# Fitting a nanobody to ribosomal protein eL30

A surface that mixes exposed nonpolar side chains, charged groups and open backbone poses a problem of matching. A binder must cover the oily parts while finding a partner for each polar group it takes out of water. Here that surface belongs to eL30, a protein of the eukaryotic large ribosomal subunit, and the binder is a nanobody. All structures and effects on binding are a model's plausible estimates, not measurements.

Target sequence: KVAKKSLESINSRLQLVMKSGKYVLGYKQTLKMIRQGKAKLVILANNCPALRKSEIEYYAMLAKTGVHHYSGNNIELGTACGKYYRVCTLAIIDPGKYYPGESLYSLMWDA

Starting nanobody: QVQLVESGGGLVQAGGSLRLSCAASGRTDSIFIVGWFRQAQGKEREFVATIVWKDNYPYYTNSVKGRFTISRDDATNTVYLQMNSLKPEDTAIYYCAAKLAYSSYGSKGSGGVSYWGQGTQVTVSS

The two are predicted to dock like this:
């Protein structure tokens, strides 16, 4: 049985990264960061097209980069990132300093 | 398949130190992240510390910051939790857990299942 690590939503954690961290949004930039070994975590919306999802997962496997499957669609993920457009994929490069009480990596332990 | 074996637990007086070990075996070349969790009697399992295999991004729960240090030894595939200034409230069964990166197109290695050890008891007496 896995203990709960945080009561904060992933959306709150994402907003902290957007405020103080480094990241890229979108398929092309996400893939680039994975292949360069700069991505610490990749997040995929639940409606990411299957081909893109498979390709991202493949390169993340090669780079040993974690992948978080966001429970919401690309509209919800875009809103969580503070954007007025849909976000299907993103990579976090540096989670920043305002990630209170919980690291980026705690997201990897959530189901 | 990955197997994790914790060791190093025991009885220690408050203020003392222990070092826990988590030895990984099996398909360890795909490990992405390792974490320590603990479960005190009558409580839910809680996160303690984590470390990413390819980076040194350690993270600690607030109650252990400054007292616990997570580290790893690539040569032996072992992750350590150095616990200093132990308090009675640190008493718990400590579990090691790991997640793998995706290992194939099936996406089963990193997306769903954590591997867990059986735990090691730490008891801190006052």
């Amino acid at each position: 049985k896995v203990a709960k690590k945080s009561l904060e939503s992933i959306n709150s954690r994402l907003q902290l990264v957007m405020k103080s961290g480094k990241y890229v949004l979108g398929y092309k930039q996400t893939l680039k960061m994975i292949r360069q070994g700069k991505a610490k975590l990749v997040i995929l919306a639940n409606n990411c097209p299957a081909l893109r999802k498979s390709e991202i997962e493949y390169y993340a496997m090669l780079a040993k980069t974690g992948v978080h499957h966001y429970s919401g669609n690309n509209i919800e993920l875009g809103t969580a990132c503070g954007k007025y457009y849909r976000v299907c994929t993103l990579a976090i490069i540096d989670p920043g300093k305002y990630y209170p009480g919980e690291s980026l990596y705690s997201l990897m332990w959530d189901a | 398949q990955v197997q994790l074996v914790e060791s190093g637990g025991g009885l220690v007086q408050a203020g003392g130190s222990l070092r826990l070990s988590c030895a990984a075996s099996g398909r360890t070349d795909s490990i992405f992240i390792v974490g320590w969790f603990r479960q005190a009697q009558g409580k839910e399992r809680e996160f303690v510390a984590t470390i990413v295999w390819k980076d040194n991004y350690p993270y600690y729960t607030n109650s252990v910051k400054g007292r616990f240090t997570i580290s790893r030894d690539d040569a032996t595939n072992t992750v350590y939790l150095q616990m200093n200034s132990l308090k009675p409230e640190d008493t718990a069964i400590y579990y090691c857990a790991a997640k793998l990166a995706y290992s194939s197109y099936g996406s089963k290695g990193s997306g769903g299942v954590s591997y867990w050890g059986q735990g090691t008891q730490v008891t801190v007496s006052s």

Numbering runs sequentially along each chain, not by an antibody scheme, and residues belong to the nanobody unless assigned to the target.

At the start, I33, F37, A97 and K99 gather around target W109, to which T50 makes a hydrogen bond. F32 lies against target T65, G66 and M108, and D55 pairs with target K40. Each trial modifies the best design so far, called the incumbent.

## Trial 1: F to T at position 32, S to Y at position 104

Changing F to T at position 32 and S to Y at position 104 yields a binder predicted to grip less firmly than the incumbent. Threonine is too small to replace the F32 ring over target T65, G66 and M108, while S104 has no lasting contact to lose. Lost packing is a plausible cause, but the substitutions come together and the variant cannot be placed reliably. Neither is kept.

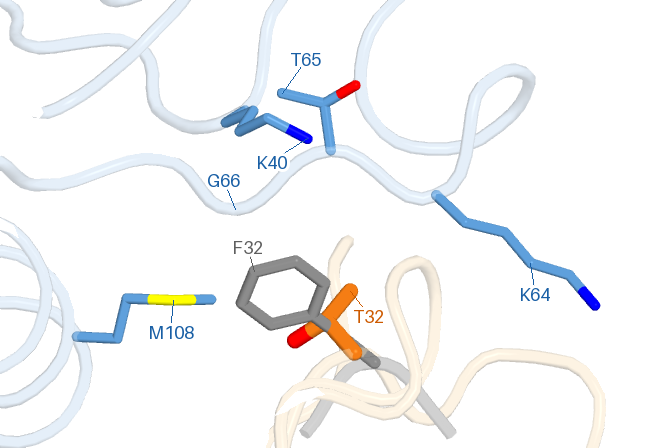
F to T at position 32, with the old side chain gray, the new one orange, and target residues including T65, G66 and M108 blue. The close-ups each come from a single predicted structure, whose polar contacts are dashed; a bond that most other predictions lack is treated as absent in the text.

## Trial 2: A to P at position 101

With A to P at position 101, modelled binding moves neither up nor down. This CDR3 residue trades contact with target K64 for target M61, and S110 reaches target H69. The loop appears to tolerate proline's rigidity without profiting, so alanine stays.

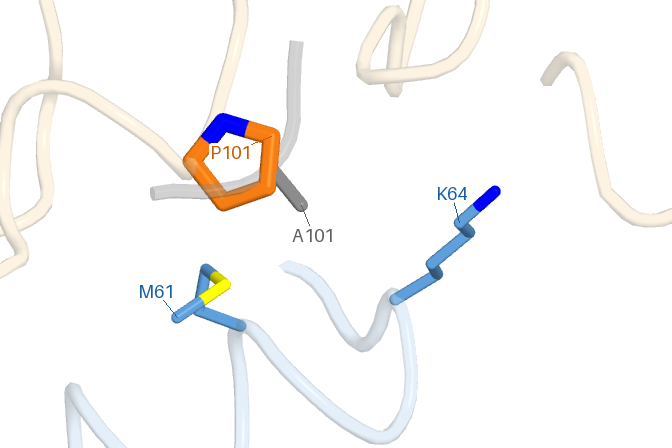
A to P at position 101, beside target M61 and K64.

## Trial 3: G to E at position 35

The model says that G to E at position 35 weakens the interface. G35 in CDR1 only grazes target W109, and the variant's pose is uncertain. Glutamate probably forces bulk and charge into a tight space beside the indole ring. Glycine remains.

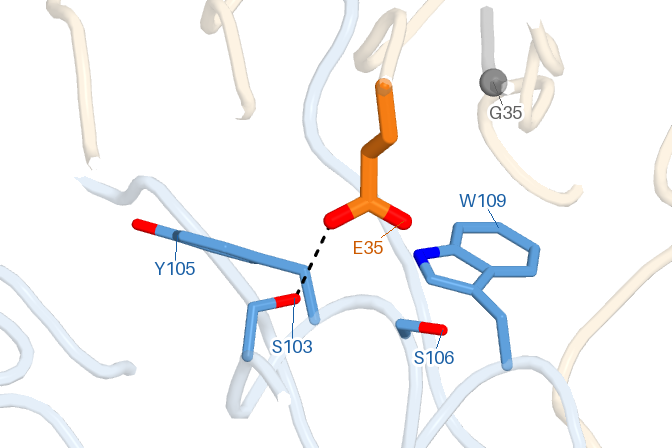
G to E at position 35, near target Y105 and W109.

## Trial 4: I to R at position 33

When evaluated, I to R at position 33 hurts predicted binding. Isoleucine nestles among target Y105, M108 and W109, whereas arginine gives no dependable pose. A long, charged side chain presumably suits this hydrophobic cluster poorly, and the incumbent stands.

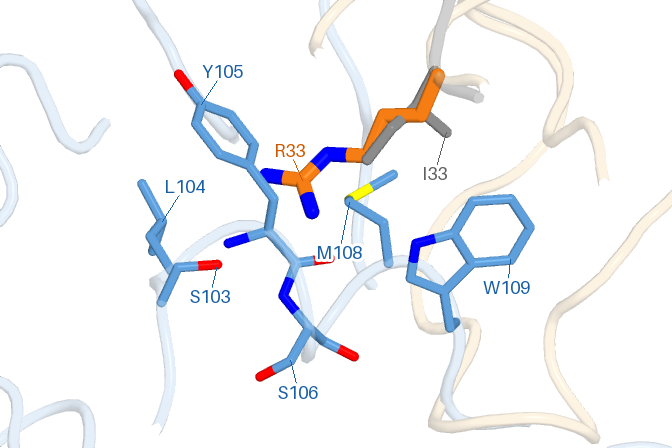
I to R at position 33, overlaid on the earlier pose with target Y105, M108 and W109.

## Trial 5: A to V at position 101, S to D at position 104

Given A to V at position 101 and S to D at position 104, the model expects essentially unaltered binding. Valine keeps the contact with target K64 and adds target M61, while neither serine nor aspartate engages the target steadily. The added packing brings no evident net benefit, and both substitutions are dropped.

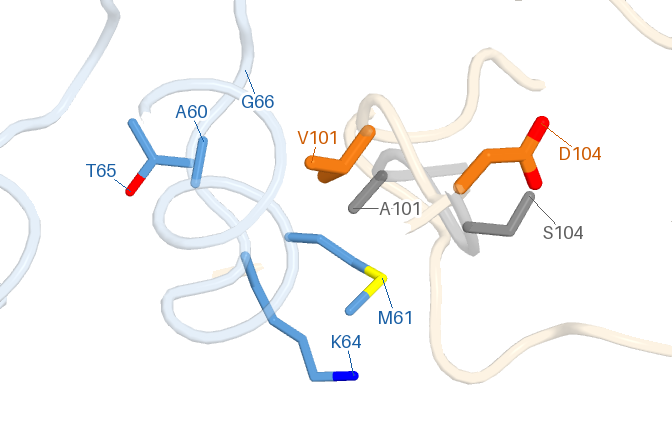
A to V at position 101 and S to D at position 104, with target M61 and K64.

## Trial 6: T to R at position 50, S to E at position 114

In short, T to R at position 50 with S to E at position 114 predicts worse binding. T50 in CDR2 touches target Y105 and hydrogen-bonds to target W109, which S114 merely brushes. The variant's placement is unreliable. Either new charge could disturb the surroundings of that tryptophan, and neither is adopted.

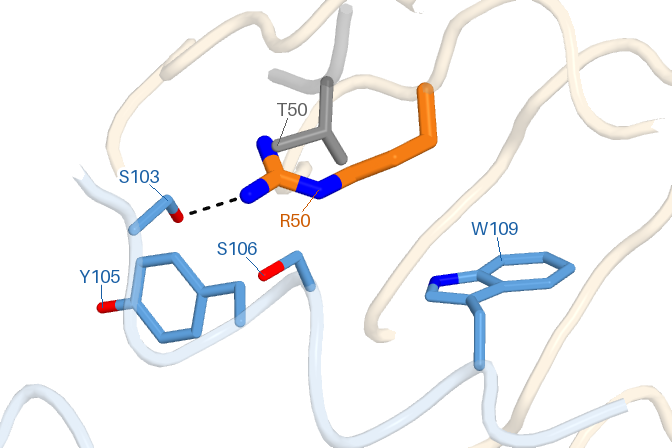
T to R at position 50, near target Y105 and W109.

## Trial 7: Y to L at position 102

Changing Y to L at position 102 yields a binder expected to hold about as firmly as the incumbent. Tyrosine rests against target E57 and M61, while leucine only skims the methionine. The ring's contacts therefore seem dispensable, although tyrosine stays.

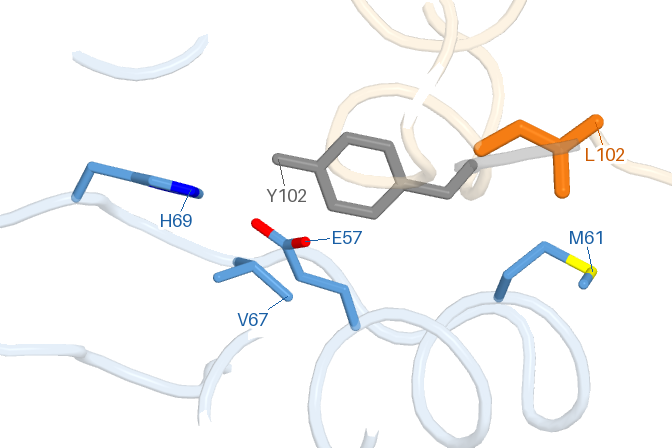
Y to L at position 102, beside target E57 and M61.

## Trial 8: D to W at position 55

Per the model, binding after D to W at position 55 stays roughly level. A salt bridge to target K40 gives way to packing against target Y105. The pose shifts, F32 also reaches that tyrosine, and K54 loses its hydrogen bond to target T65. Gains and losses may cancel, and the starting design remains the incumbent.

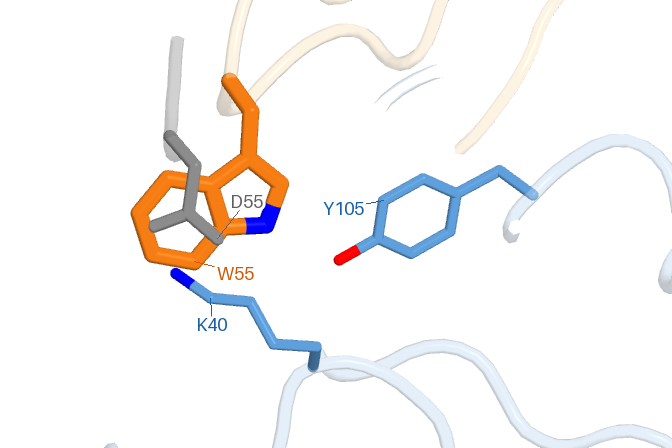
D to W at position 55, with target K40 and Y105.

## Trial 9: F to W at position 32, Y to L at position 59

The model finds that F to W at position 32 with Y to L at position 59 greatly strengthens the interface. W32 retains the contacts with target T65, G66 and M108, adds target L41, and hydrogen-bonds to the backbone of target K40. Its indole offers both a broader face and an NH donor that phenylalanine lacks.

Where Y59 touches target S103, L59 meets target P100, G101, L104 and M108, a largely nonpolar patch suited to leucine. Y57 also gains contact with target P95. This trial alone cannot divide the credit, and both substitutions enter the new incumbent.

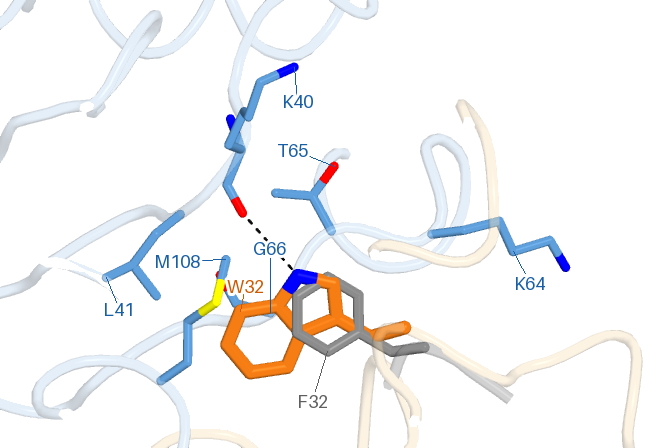
F to W at position 32, among target K40, L41, T65, G66 and M108.

## Trial 10: V to F at position 52

On evaluation, V to F at position 52 helps computed binding. In the incumbent, valine scarcely reaches target M108. Phenylalanine lies against both target M108 and K40, probably filling a gap between the methionine and the lysine's hydrocarbon stem. Elsewhere, T50 meets target M108, T61 hydrogen-bonds to target E102, and N62 contacts target Y99. F52 is carried forward.

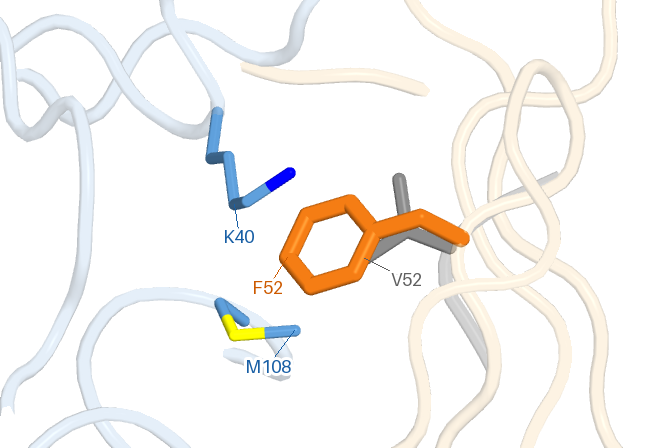
V to F at position 52, beside target K40 and M108.

## Trial 11: K to S at position 108

Given K to S at position 108, expected binding is much the same. Neither side chain makes a persistent target contact, so this CDR3 charge seems to matter little. Lysine is retained.

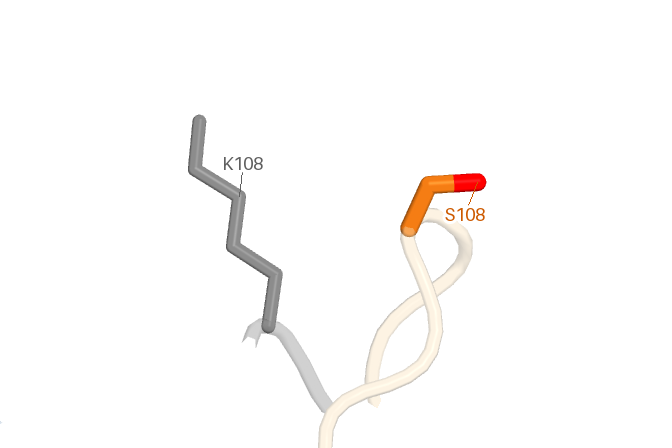
K to S at position 108, with the old binder overlaid on the new pose and no target residue close enough to draw.

## Trial 12: K to R at position 99

For K to R at position 99, the prediction is better binding. Both residues hydrogen-bond to the backbone of target M108, lie against target W109 and form a salt bridge with target D110, so these contacts do not explain the gain.

Farther along CDR3, however, S104 now touches target V67 and hydrogen-bonds to its backbone, while the serine's own backbone bonds to target H69. Arginine's broad guanidinium group may anchor the loop in a more favorable position. R99 joins the incumbent.

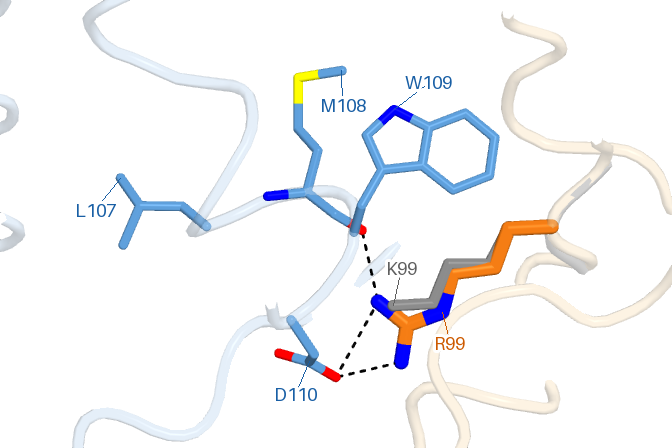
K to R at position 99, with target M108, W109 and D110.

## Trial 13: R to H at position 99, S to Y at position 110

Combining R to H at position 99 with S to Y at position 110 yields a looser predicted grip. Histidine, shorter and mostly neutral, keeps contact with target W109 but loses the hydrogen bond and salt bridge. Y110 replaces a marginal serine contact with packing against target H68, S106, L107, W109 and D110, plus a bond to the backbone of target S106.

Meanwhile, S104 loses its packing against target V67, and nanobody Y105 releases target A60. The losses apparently outweigh the additions, and both substitutions are discarded.

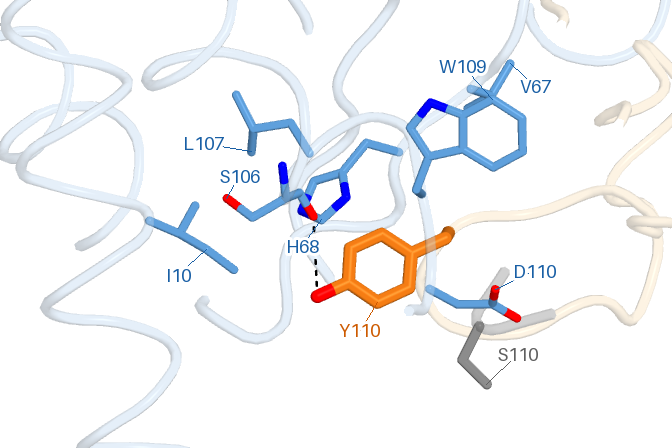
S to Y at position 110, with the old binder overlaid on the new pose near target H68, S106, L107 and D110.

## Trial 14: S to D at position 30, Y to Q at position 57

After S to D at position 30 and Y to Q at position 57, modelled binding hardly moves. D30 turns a glancing contact with target K64 into a salt bridge. Q57 keeps contact with target P95 and exchanges packing against target K40 for hydrogen bonds to target K40 and D94. These polar pairs may only repay the cost of shedding water. The incumbent stands.

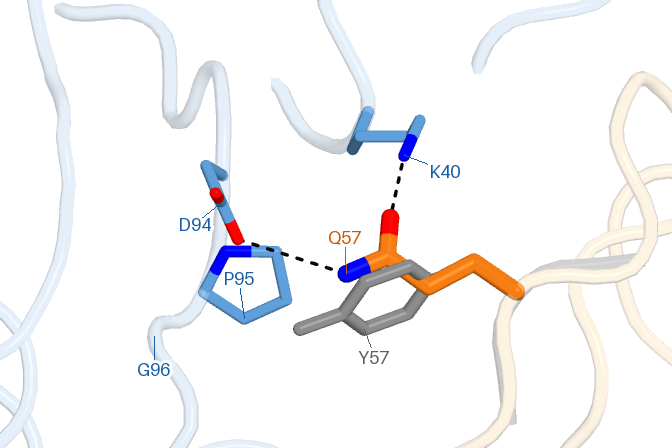
Y to Q at position 57, beside target K40, D94 and P95.

## Trial 15: A to G at position 98

The model indicates that A to G at position 98 weakens the interface. Both residues only graze target W109, yet S104 loses its bond to target H69, and nanobody Y105 loses its hold on target A60. Glycine's flexibility may loosen CDR3 from its base. Alanine stays.

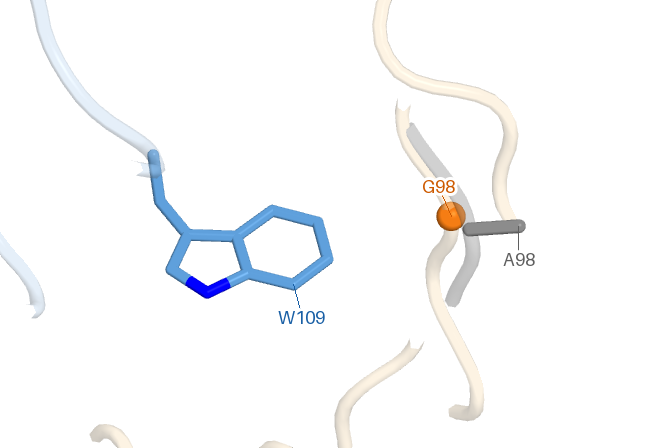
A to G at position 98, near target W109.

## Trial 16: W to F at position 32

Evaluated against the incumbent, W to F at position 32 hurts predicted binding severely. Phenylalanine still covers target L41, T65 and G66, but loses target M108 and the bond to the backbone of target K40. S104 also disengages from target V67 and H69, and new contacts from K54, L59 and nanobody Y105 do not compensate. This single reversal isolates W32 as a major contributor in this background, and tryptophan is kept.

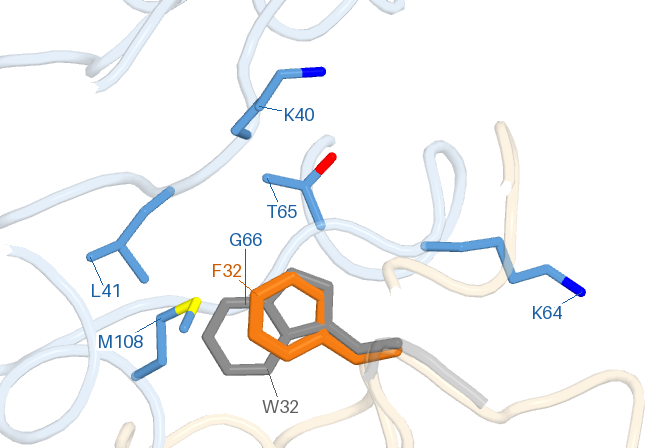
W to F at position 32, among target K40, L41, T65, G66 and M108.

## Trial 17: V to I at position 34, S to D at position 104

Given V to I at position 34 and S to D at position 104, the model expects diminished binding. Position 34 stays at the fringe of target W109, while D104 forfeits serine's contacts with target V67 and H69. T50 releases target M108 and W109, and nanobody Y105 loses its bond to target A60, although Y102 gains target M61.

Aspartate may cost more than in trial 5 because serine now has bonds to lose, but the bulkier isoleucine could also disturb its neighbors. Neither is kept.

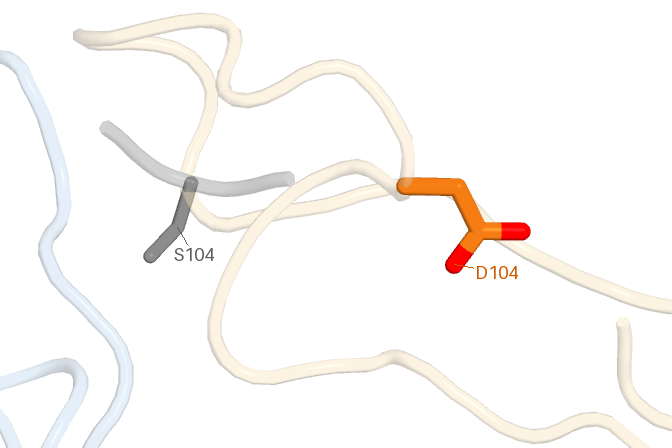
S to D at position 104, with the old binder overlaid on the new pose and no target residue close enough to draw.

## The resulting design

The best design carries F to W at position 32, V to F at position 52, Y to L at position 59 and K to R at position 99. It is predicted to bind far better than the start, with a confidently modelled interface.

Final sequence: QVQLVESGGGLVQAGGSLRLSCAASGRTDSIWIVGWFRQAQGKEREFVATIFWKDNYPLYTNSVKGRFTISRDDATNTVYLQMNSLKPEDTAIYYCAARLAYSSYGSKGSGGVSYWGQGTQVTVSS

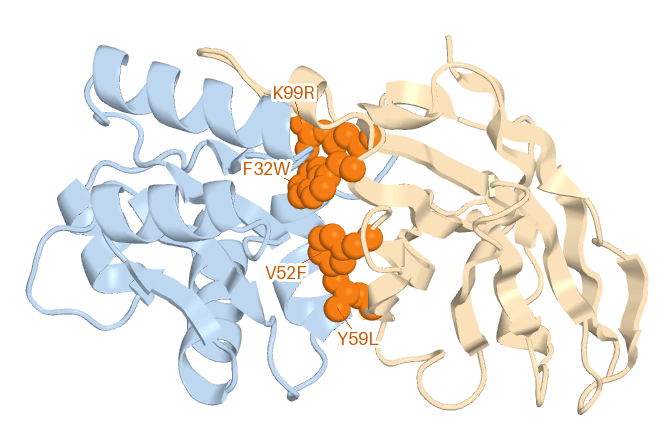
The final complex, with the target pale blue, the nanobody pale orange, and side chains that differ from the start as orange spheres.

## What this target wants from a binder

The predictions favor a largely hydrophobic enclosure around target M108 and W109, built from W32, I33, F37, T50, F52, L59 and A97. The clearest preference is tryptophan at position 32, which combines broad packing with a hydrogen bond to the target backbone. Position 52 favors an aromatic ring over valine. Leucine fits at position 59, though its separate contribution is untested.

In CDR3, the model favors arginine at position 99 beside target D110 and alanine over glycine at position 98. It also appears to prefer a loop that lays S104 against target V67 and H69, and nanobody Y105 against target A60.

The predictions argue against charge at positions 33 and 35 and, less certainly, at position 50. Extra polar pairs at positions 30 and 57 bring no net gain, and the substitutions tried at positions 55, 101, 102 and 108 change little. Added contacts are not expected to help when the interactions of W32, R99 or S104 are lost in exchange.